Q: What are the two proteins, and how does the starting design sit?

The target, a GCN5 family acetyltransferase from Sphingobacterium: MLQYLTDDQIKAKLRLGKSEEQWLGYVQEDDYIILKWLRIDREEDKSFSVVYFESFDEGNEDFMDIYAFSLVDPDKPFGVIHIFPGIVDALEFANFTYKASSHRYISAGMIQEEYRDYMER

The starting binder, a nanobody: QVQLVESGGGLVQPGGSLRLSCAASGFTDGISAMAWFRQAPGKEREGVSWLSFRSGITTYVDSVKDRFTISRHNANNTVYLQMNMLKPEDTAIYYCAAAVLDDDDDGDPFTNYWGQGTQVTVSS

A model of the two together, with the target as the first chain:
């Protein structure tokens, strides 16, 4: 069961170094689908990264591990990375640039539940 | 009533330069960030550059790095986008956007405002 974090939980978990993720949707191309999602991490220097991913949709009912899907841009094997000094800048940038919602963040590792919901659309 | 007014768009030859301006007015709460987006014909709108009013951090999409510079006039909530070494693929409508951080506990903390856009055309 997918549970979205509250604003207080998002900030508290990031300060503790817990990563958070958000499903951003998909784009239909001619013969394939590109999945879009992002992750926010605290770095060892206490900065915060926003990492944007575009992955090919390579899953099925028996394989929903989105982390194993191929990224679209081979020159960015770890996603598109942006670094910020504080949580507020990171969250604001993610909202502004990637349309992330403050109400749809989940704990890292739960993104497969969003993928399952997408598969059942 | 809040407004974002872009100016400085136009027609320019490849290799040329333009400077876009965005003047923000009517904001009773402080602006926390401003950004430039662009939308080329037939494409999705994409972020071009973003500037935090809190930290001064800037970002750029890879295709414009080292060619575009976002900057801010401190006194009047005006941001600029200096666009150098323009290419035909930079042709788009350029939109200014501003974010206001609602003081906030629980709701969506960010409210985003958009300008009407200014056309930039890079053509021979």

A: The nanobody lies against a helical stretch of the target that includes Asp89, Glu92, Phe93 and Phe96, and reaches Phe84 on a nearby strand. CDR1 and CDR2 supply hydrogen bonds to the two acids, CDR2 also covers the aromatic rings, and CDR3 extends to the target's loop around Ser102. Residues are numbered sequentially along each chain, without an antibody scheme.

All structures and changes in binding here are computed, and none is measured. Each round makes one substitution in the parent, meaning the best design so far.

Q: The first substitution is A99N in CDR3, where the alanine rests on the target's Phe96. What happens?

A: Computed binding goes up, and this design becomes the parent. Asn99 keeps the Phe96 contact while also packing against the target's Glu92 and hydrogen bonding to it. The amide probably helps by offering that carboxylate a donor, which a methyl group cannot do.

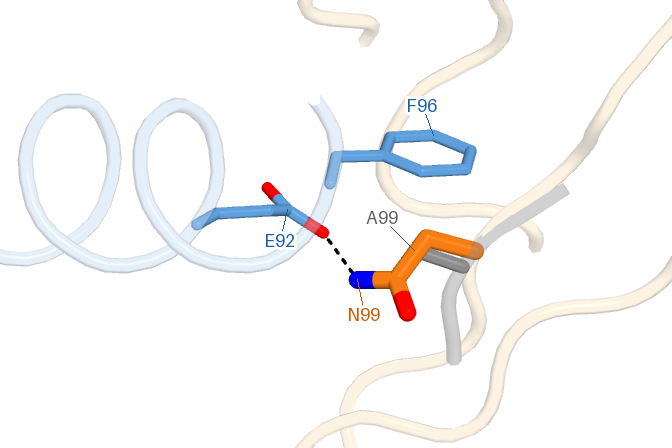
A99N beside the target's Glu92 and Phe96, with the old side chain gray, the new one orange and target residues blue. In every panel, a dashed line is a polar contact in that particular model; some don't hold up in repeat predictions, and the text doesn't count them.

Q: In CDR2, Ile57 lies against the target's Phe84 and Pro85. What does I57P do?

A: The variant is less likely to bind, by the model, so the parent stays. Pro57 touches Pro85 but no longer Phe84. Proline also restricts the backbone and removes an amide hydrogen, which may suit this part of CDR2 poorly.

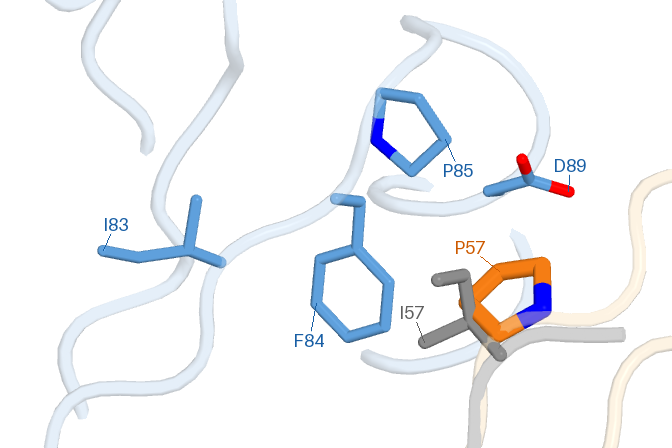
I57P with the target's Phe84, Pro85 and Asp89.

Q: What about A33Y? This CDR1 alanine sits against the target's Glu92 and Phe96.

A: Computed binding drops sharply, and tyrosine is not kept. The model finds no reliable placement for the binder, so there are no new contacts to describe. A plausible reading is that the ring cannot fit where a methyl group already meets the helix.

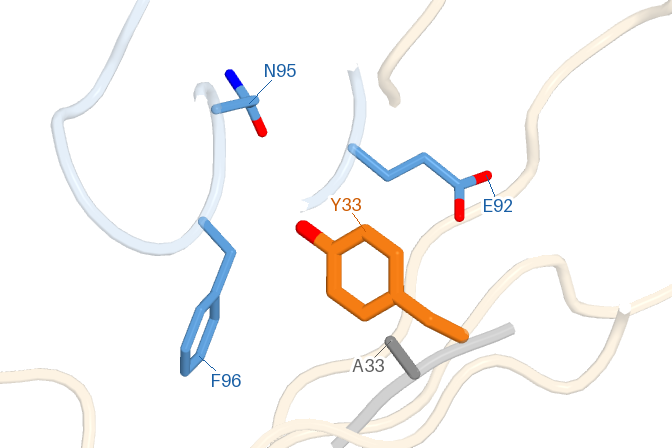
A33Y with the target's Glu92, Asn95 and Phe96.

Q: Trp50 in CDR2 spans the target's Phe84, Asp89, Glu92, Phe93 and Phe96. How does W50L fare?

A: By the model, it is far less likely to bind, and Trp50 stays. Leucine reaches only Phe93 and Phe96, and the binder's Ser52 loses its hydrogen bond to the target's Asp89. The broad indole seems both to cover the aromatic patch and to keep its neighbour in position.

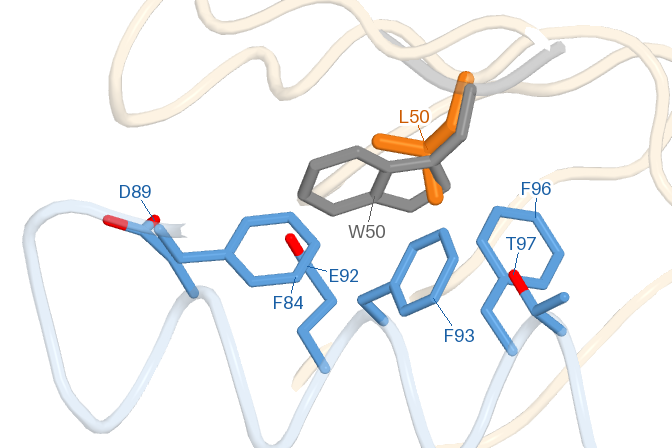
W50L with the target's Phe84, Asp89, Glu92, Phe93 and Phe96.

Q: Leu101 in CDR3 only grazes the target's Val88. What comes of L101F?

A: Computed binding is about level, leaving the parent in place. Phe101 does settle against Val88, but this added nonpolar contact apparently counts for little.

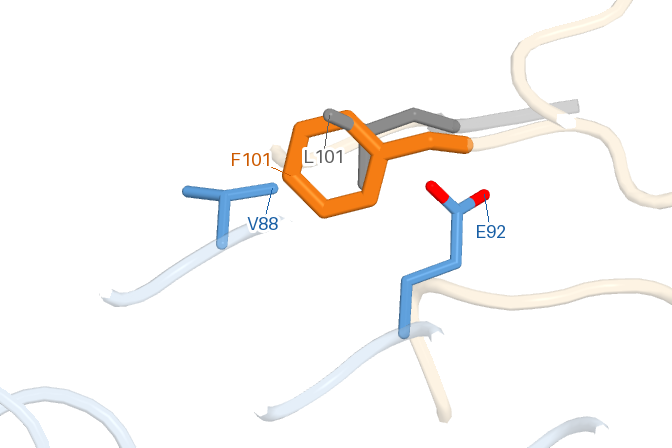
L101F with the target's Val88 and Glu92.

Q: And A33S, at the CDR1 alanine that touches the target's Glu92 and Phe96?

A: The model makes this design more likely to bind, and it takes over as parent. Ser33 hydrogen bonds to Glu92 through both its side chain and its backbone. Serine is scarcely larger than alanine, so it probably adds a donor without crowding the helix.

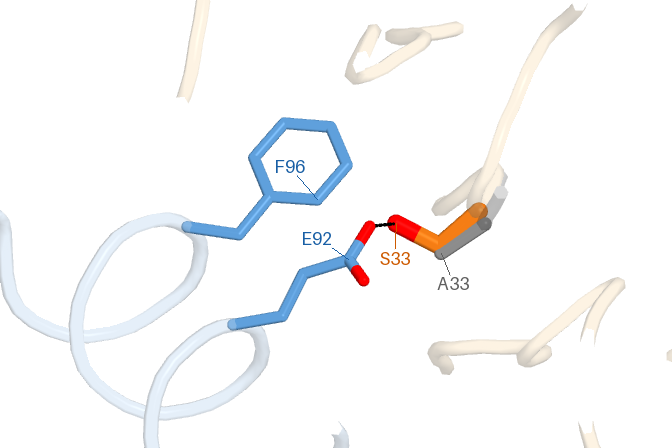
A33S with the target's Glu92 and Phe96.

Q: Ser55 in CDR2 hydrogen bonds to the target's Asp89. What is the effect of S55D?

A: There is no real change in computed binding, and serine is retained. The hydrogen bond gives way to two negative charges close together. That would ordinarily be unfavorable, and the contacts do not explain why it is tolerated.

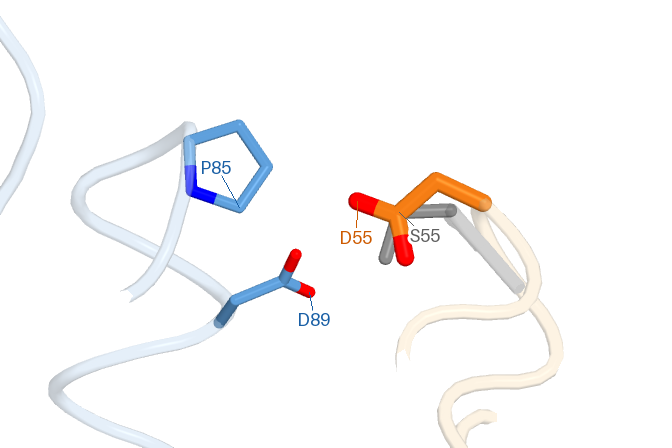
S55D with the target's Pro85 and Asp89.

Q: The binder's Ser33 now hydrogen bonds to the target's Glu92. How does S33I turn out?

A: Computed binding falls a long way, so Ser33 remains. No dependable model of the complex emerges. Alanine was acceptable without a hydroxyl, which suggests that isoleucine's branched bulk is the main trouble.

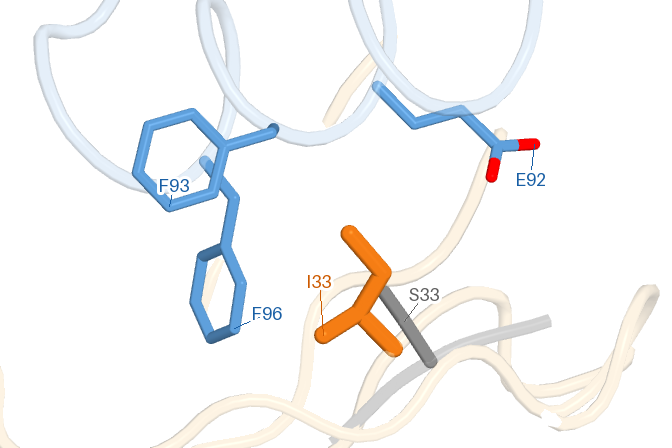
S33I with the target's Glu92, Phe93 and Phe96.

Q: What does I57A do to the CDR2 isoleucine lying on the target's Phe84 and Pro85?

A: It leaves computed binding much as it was, and the parent is unchanged. Like proline, alanine touches Pro85 and gives up Phe84. That contact therefore looks dispensable, and proline's penalty more likely comes from its effect on the backbone.

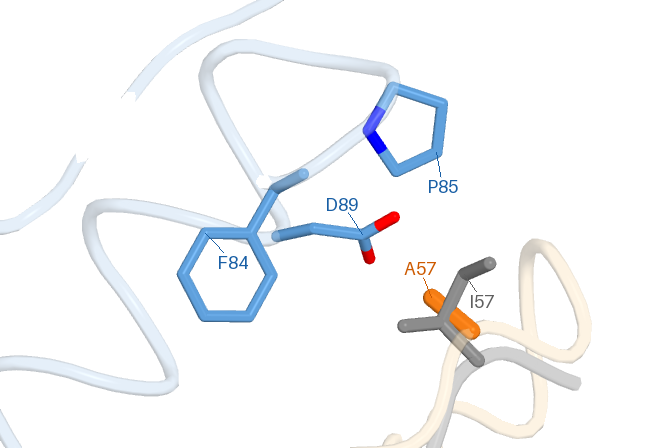
I57A with the target's Phe84, Pro85 and Asp89.

Q: Asp106 in CDR3 just brushes the target's His103. What about D106L?

A: The variant is about as likely to bind as the parent, by the model, and is not adopted. Leu106 finds no lasting partner, so its nonpolar surface seems to go unused. Elsewhere, the binder's Trp50 gains a hydrogen bond to the target's Glu92, with no net benefit.

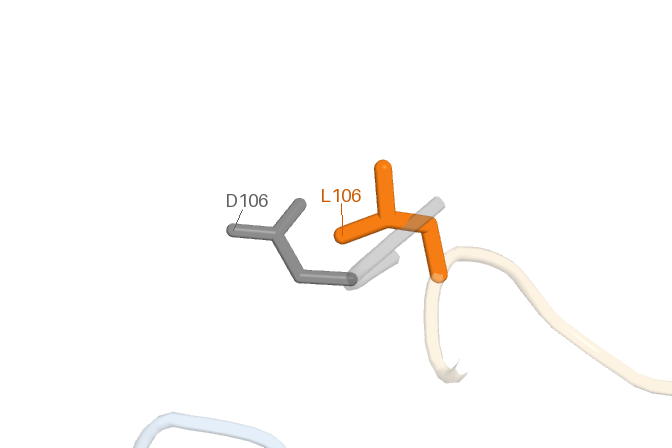
D106L, with no target residue near enough to draw.

Q: Thr59 in CDR2 rests on the target's His82, Phe84 and Phe93. What follows from T59G?

A: A large fall in computed binding follows, and threonine stays. Gly59 has only a faint contact with Phe93. Removing the side chain probably leaves a gap against the rings, and glycine may also loosen the binder's backbone.

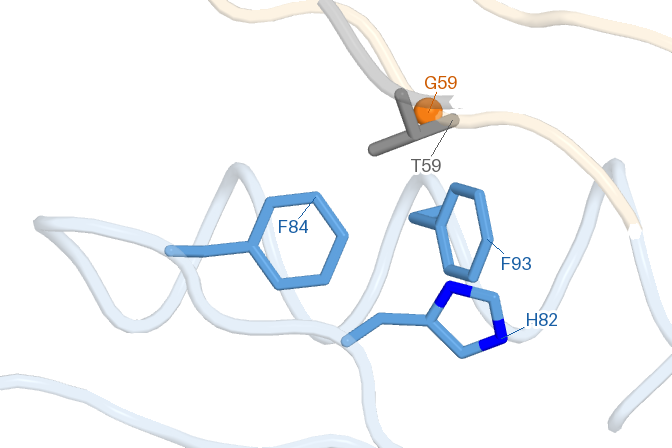
T59G with the target's His82, Phe84 and Phe93.

Q: Ser52 in CDR2 donates a hydrogen bond to the target's Asp89. How does S52T compare?

A: Computed binding goes down, so the parent keeps serine. Thr52 hardly reaches Asp89, and the binder's Trp50 loses its contact with that residue too. Threonine still has a hydroxyl, but its extra methyl probably spoils the close approach this bond needs.

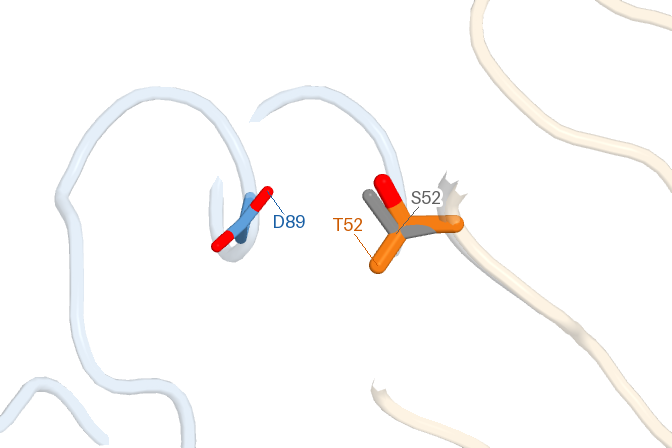
S52T with the target's Asp89.

Q: In CDR1, Ser32 hydrogen bonds to the target's Glu92. What happens with S32K?

A: This design is much less likely to bind, by the model, and is dropped. Lys32 barely meets Glu92 and forms no salt bridge. The binder's Ser33 and Asn99 also lose their hydrogen bonds to Glu92, though Ser33 picks up contact with the target's Phe96. The long side chain appears to disrupt the whole group of donors, despite its complementary charge.

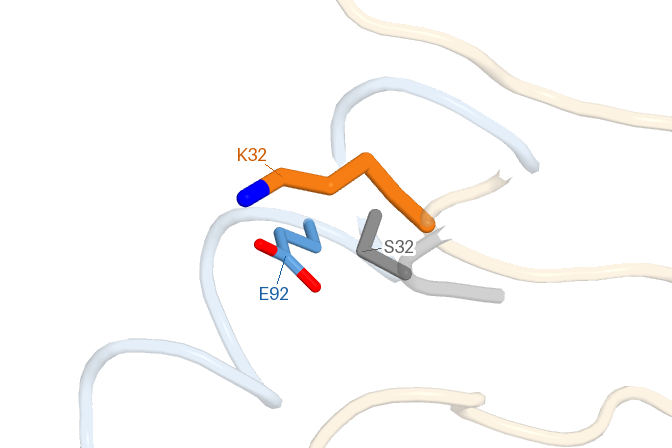
S32K with the target's Glu92.

Q: Arg54 in CDR2 lies on the target's Val88 and forms salt bridges with Asp89 and Glu92. What does R54D give?

A: Down goes computed binding, and arginine is kept. Asp54 has no stable contact, and a new backbone hydrogen bond from the binder's Gly107 to the target's His103 does not compensate. The likely cost is losing arginine's contacts while bringing a short acid near two others.

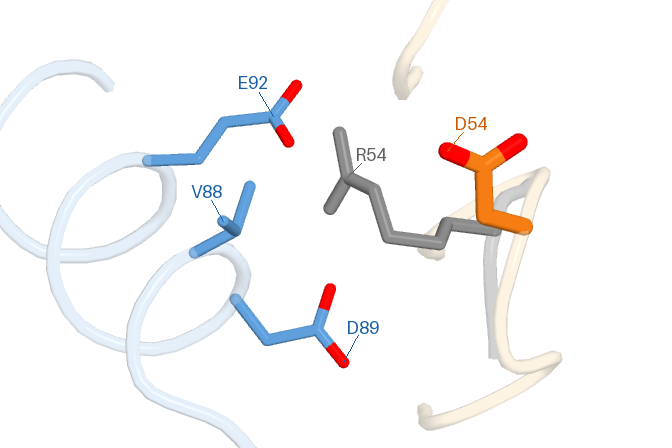
R54D with the target's Val88, Asp89 and Glu92.

Q: Asn112 in CDR3 touches the target's Phe96. What is the result of N112D?

A: Computed binding rises, making this the new parent. Asp112 itself has no persistent contact with the target. The binder's Phe110 now packs on Phe96, while its Ile57 loses touch with the target's Pro85. CDR3 may be settling differently, but the contacts do not establish the cause.

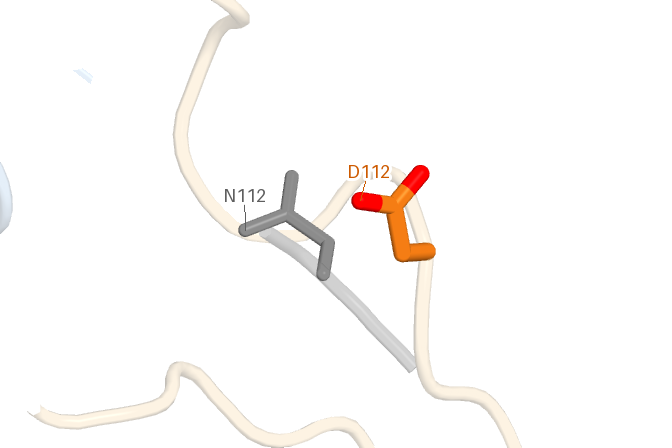
N112D, with the old binder laid onto the new pose and no target residue near enough to draw.

Q: In this parent, the binder's Arg54 packs against the target's Val88 and Asp89. How about R54Y?

A: Computed binding holds roughly steady, and the parent stands. Tyr54 rests on the target's Pro85 instead. Taken with the aspartate result, this suggests that a positive charge is optional here if the side chain is neutral and large enough to reach the target.

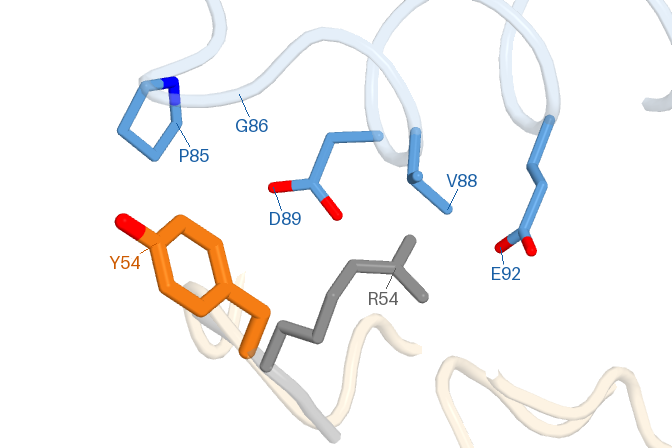
R54Y with the target's Pro85, Val88, Asp89 and Glu92.

Q: What does S33L do, at the CDR1 serine hydrogen bonded to the target's Glu92?

A: It sends computed binding steeply down, and serine stays. Leu33 lies against Glu92 and Phe96, and the binder shifts. Its Ser32 loses the hydrogen bond to Glu92, and its Trp50 leaves the target's Phe84 and Asp89 for His82 and Thr97. As with tyrosine and isoleucine, the side chain seems too large for the original fit.

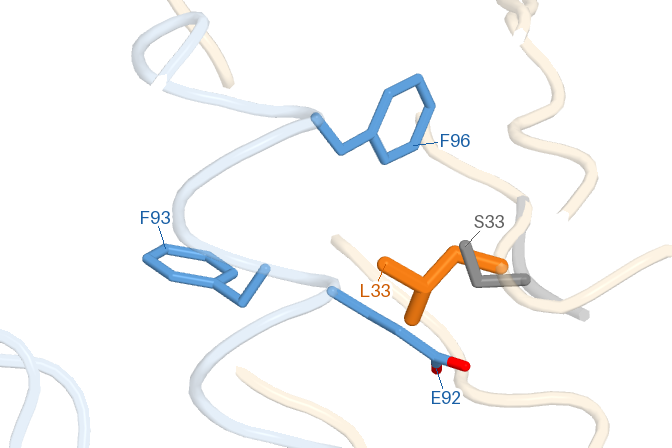
S33L with the target's Glu92, Phe93 and Phe96, the old binder laid onto the new pose.

Q: In the current parent, Asp106 of CDR3 sits near the like charges of the target's Asp7 and Asp8. What comes of D106N?

A: The model finds it neither more nor less likely to bind, so aspartate remains. Asn106 makes only glancing contact with Asp7. Removing the charge brings no clear gain, which suggests that any repulsion here is weak.

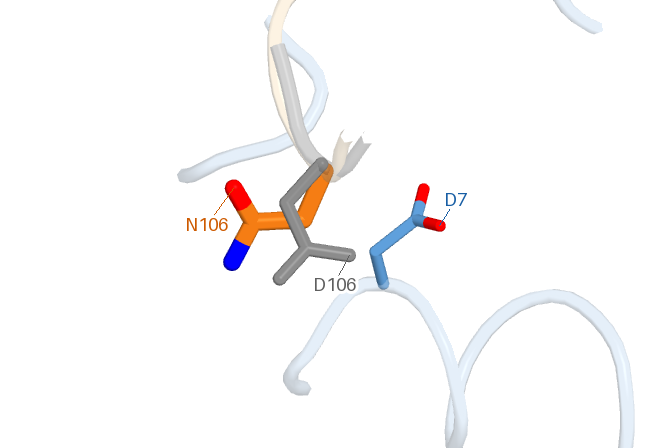
D106N with the target's Asp7.

Q: Which design is best overall?

A: It is the parent carrying A99N, A33S and N112D. By the model it is far more likely to bind than the starting design, and its interface is predicted with confidence.

Its sequence is: QVQLVESGGGLVQPGGSLRLSCAASGFTDGISSMAWFRQAPGKEREGVSWLSFRSGITTYVDSVKDRFTISRHNANNTVYLQMNMLKPEDTAIYYCAANVLDDDDDGDPFTDYWGQGTQVTVSS

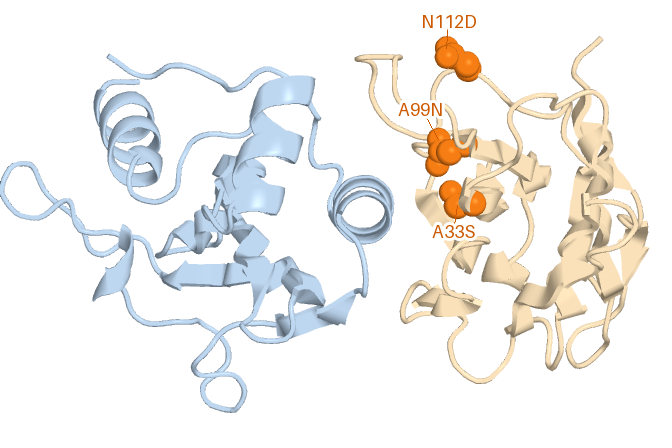
The whole final complex, with the target pale blue, the binder pale orange and side chains that differ from the start as orange spheres.

Q: What does this target want from a binder?

A: The predictions favor small, neutral hydrogen bond donors facing the target's acids. The binder's Ser32 and Ser33 bond to Glu92, and its Ser52 bonds to Asp89. Asn99 also lies against Glu92, though its hydrogen bond is absent from the final model.

They also favor close cover of the target's Phe84, Phe93 and Phe96, with the broad ring of the binder's Trp50 across all three and its Thr59 filling space alongside. In CDR3, aspartate is preferred to asparagine at 112, possibly because Phe110 then meets the target's Phe96. Binder positions 55, 101 and 106 tolerate the substitutions tried, as do 57 with alanine and 54 with tyrosine.

Above all, the predictions argue against bulk at binder position 33, lysine at 32, and shrinking Trp50 or Thr59. Threonine at 52, aspartate at 54 and proline at 57 also lower computed binding, though less severely.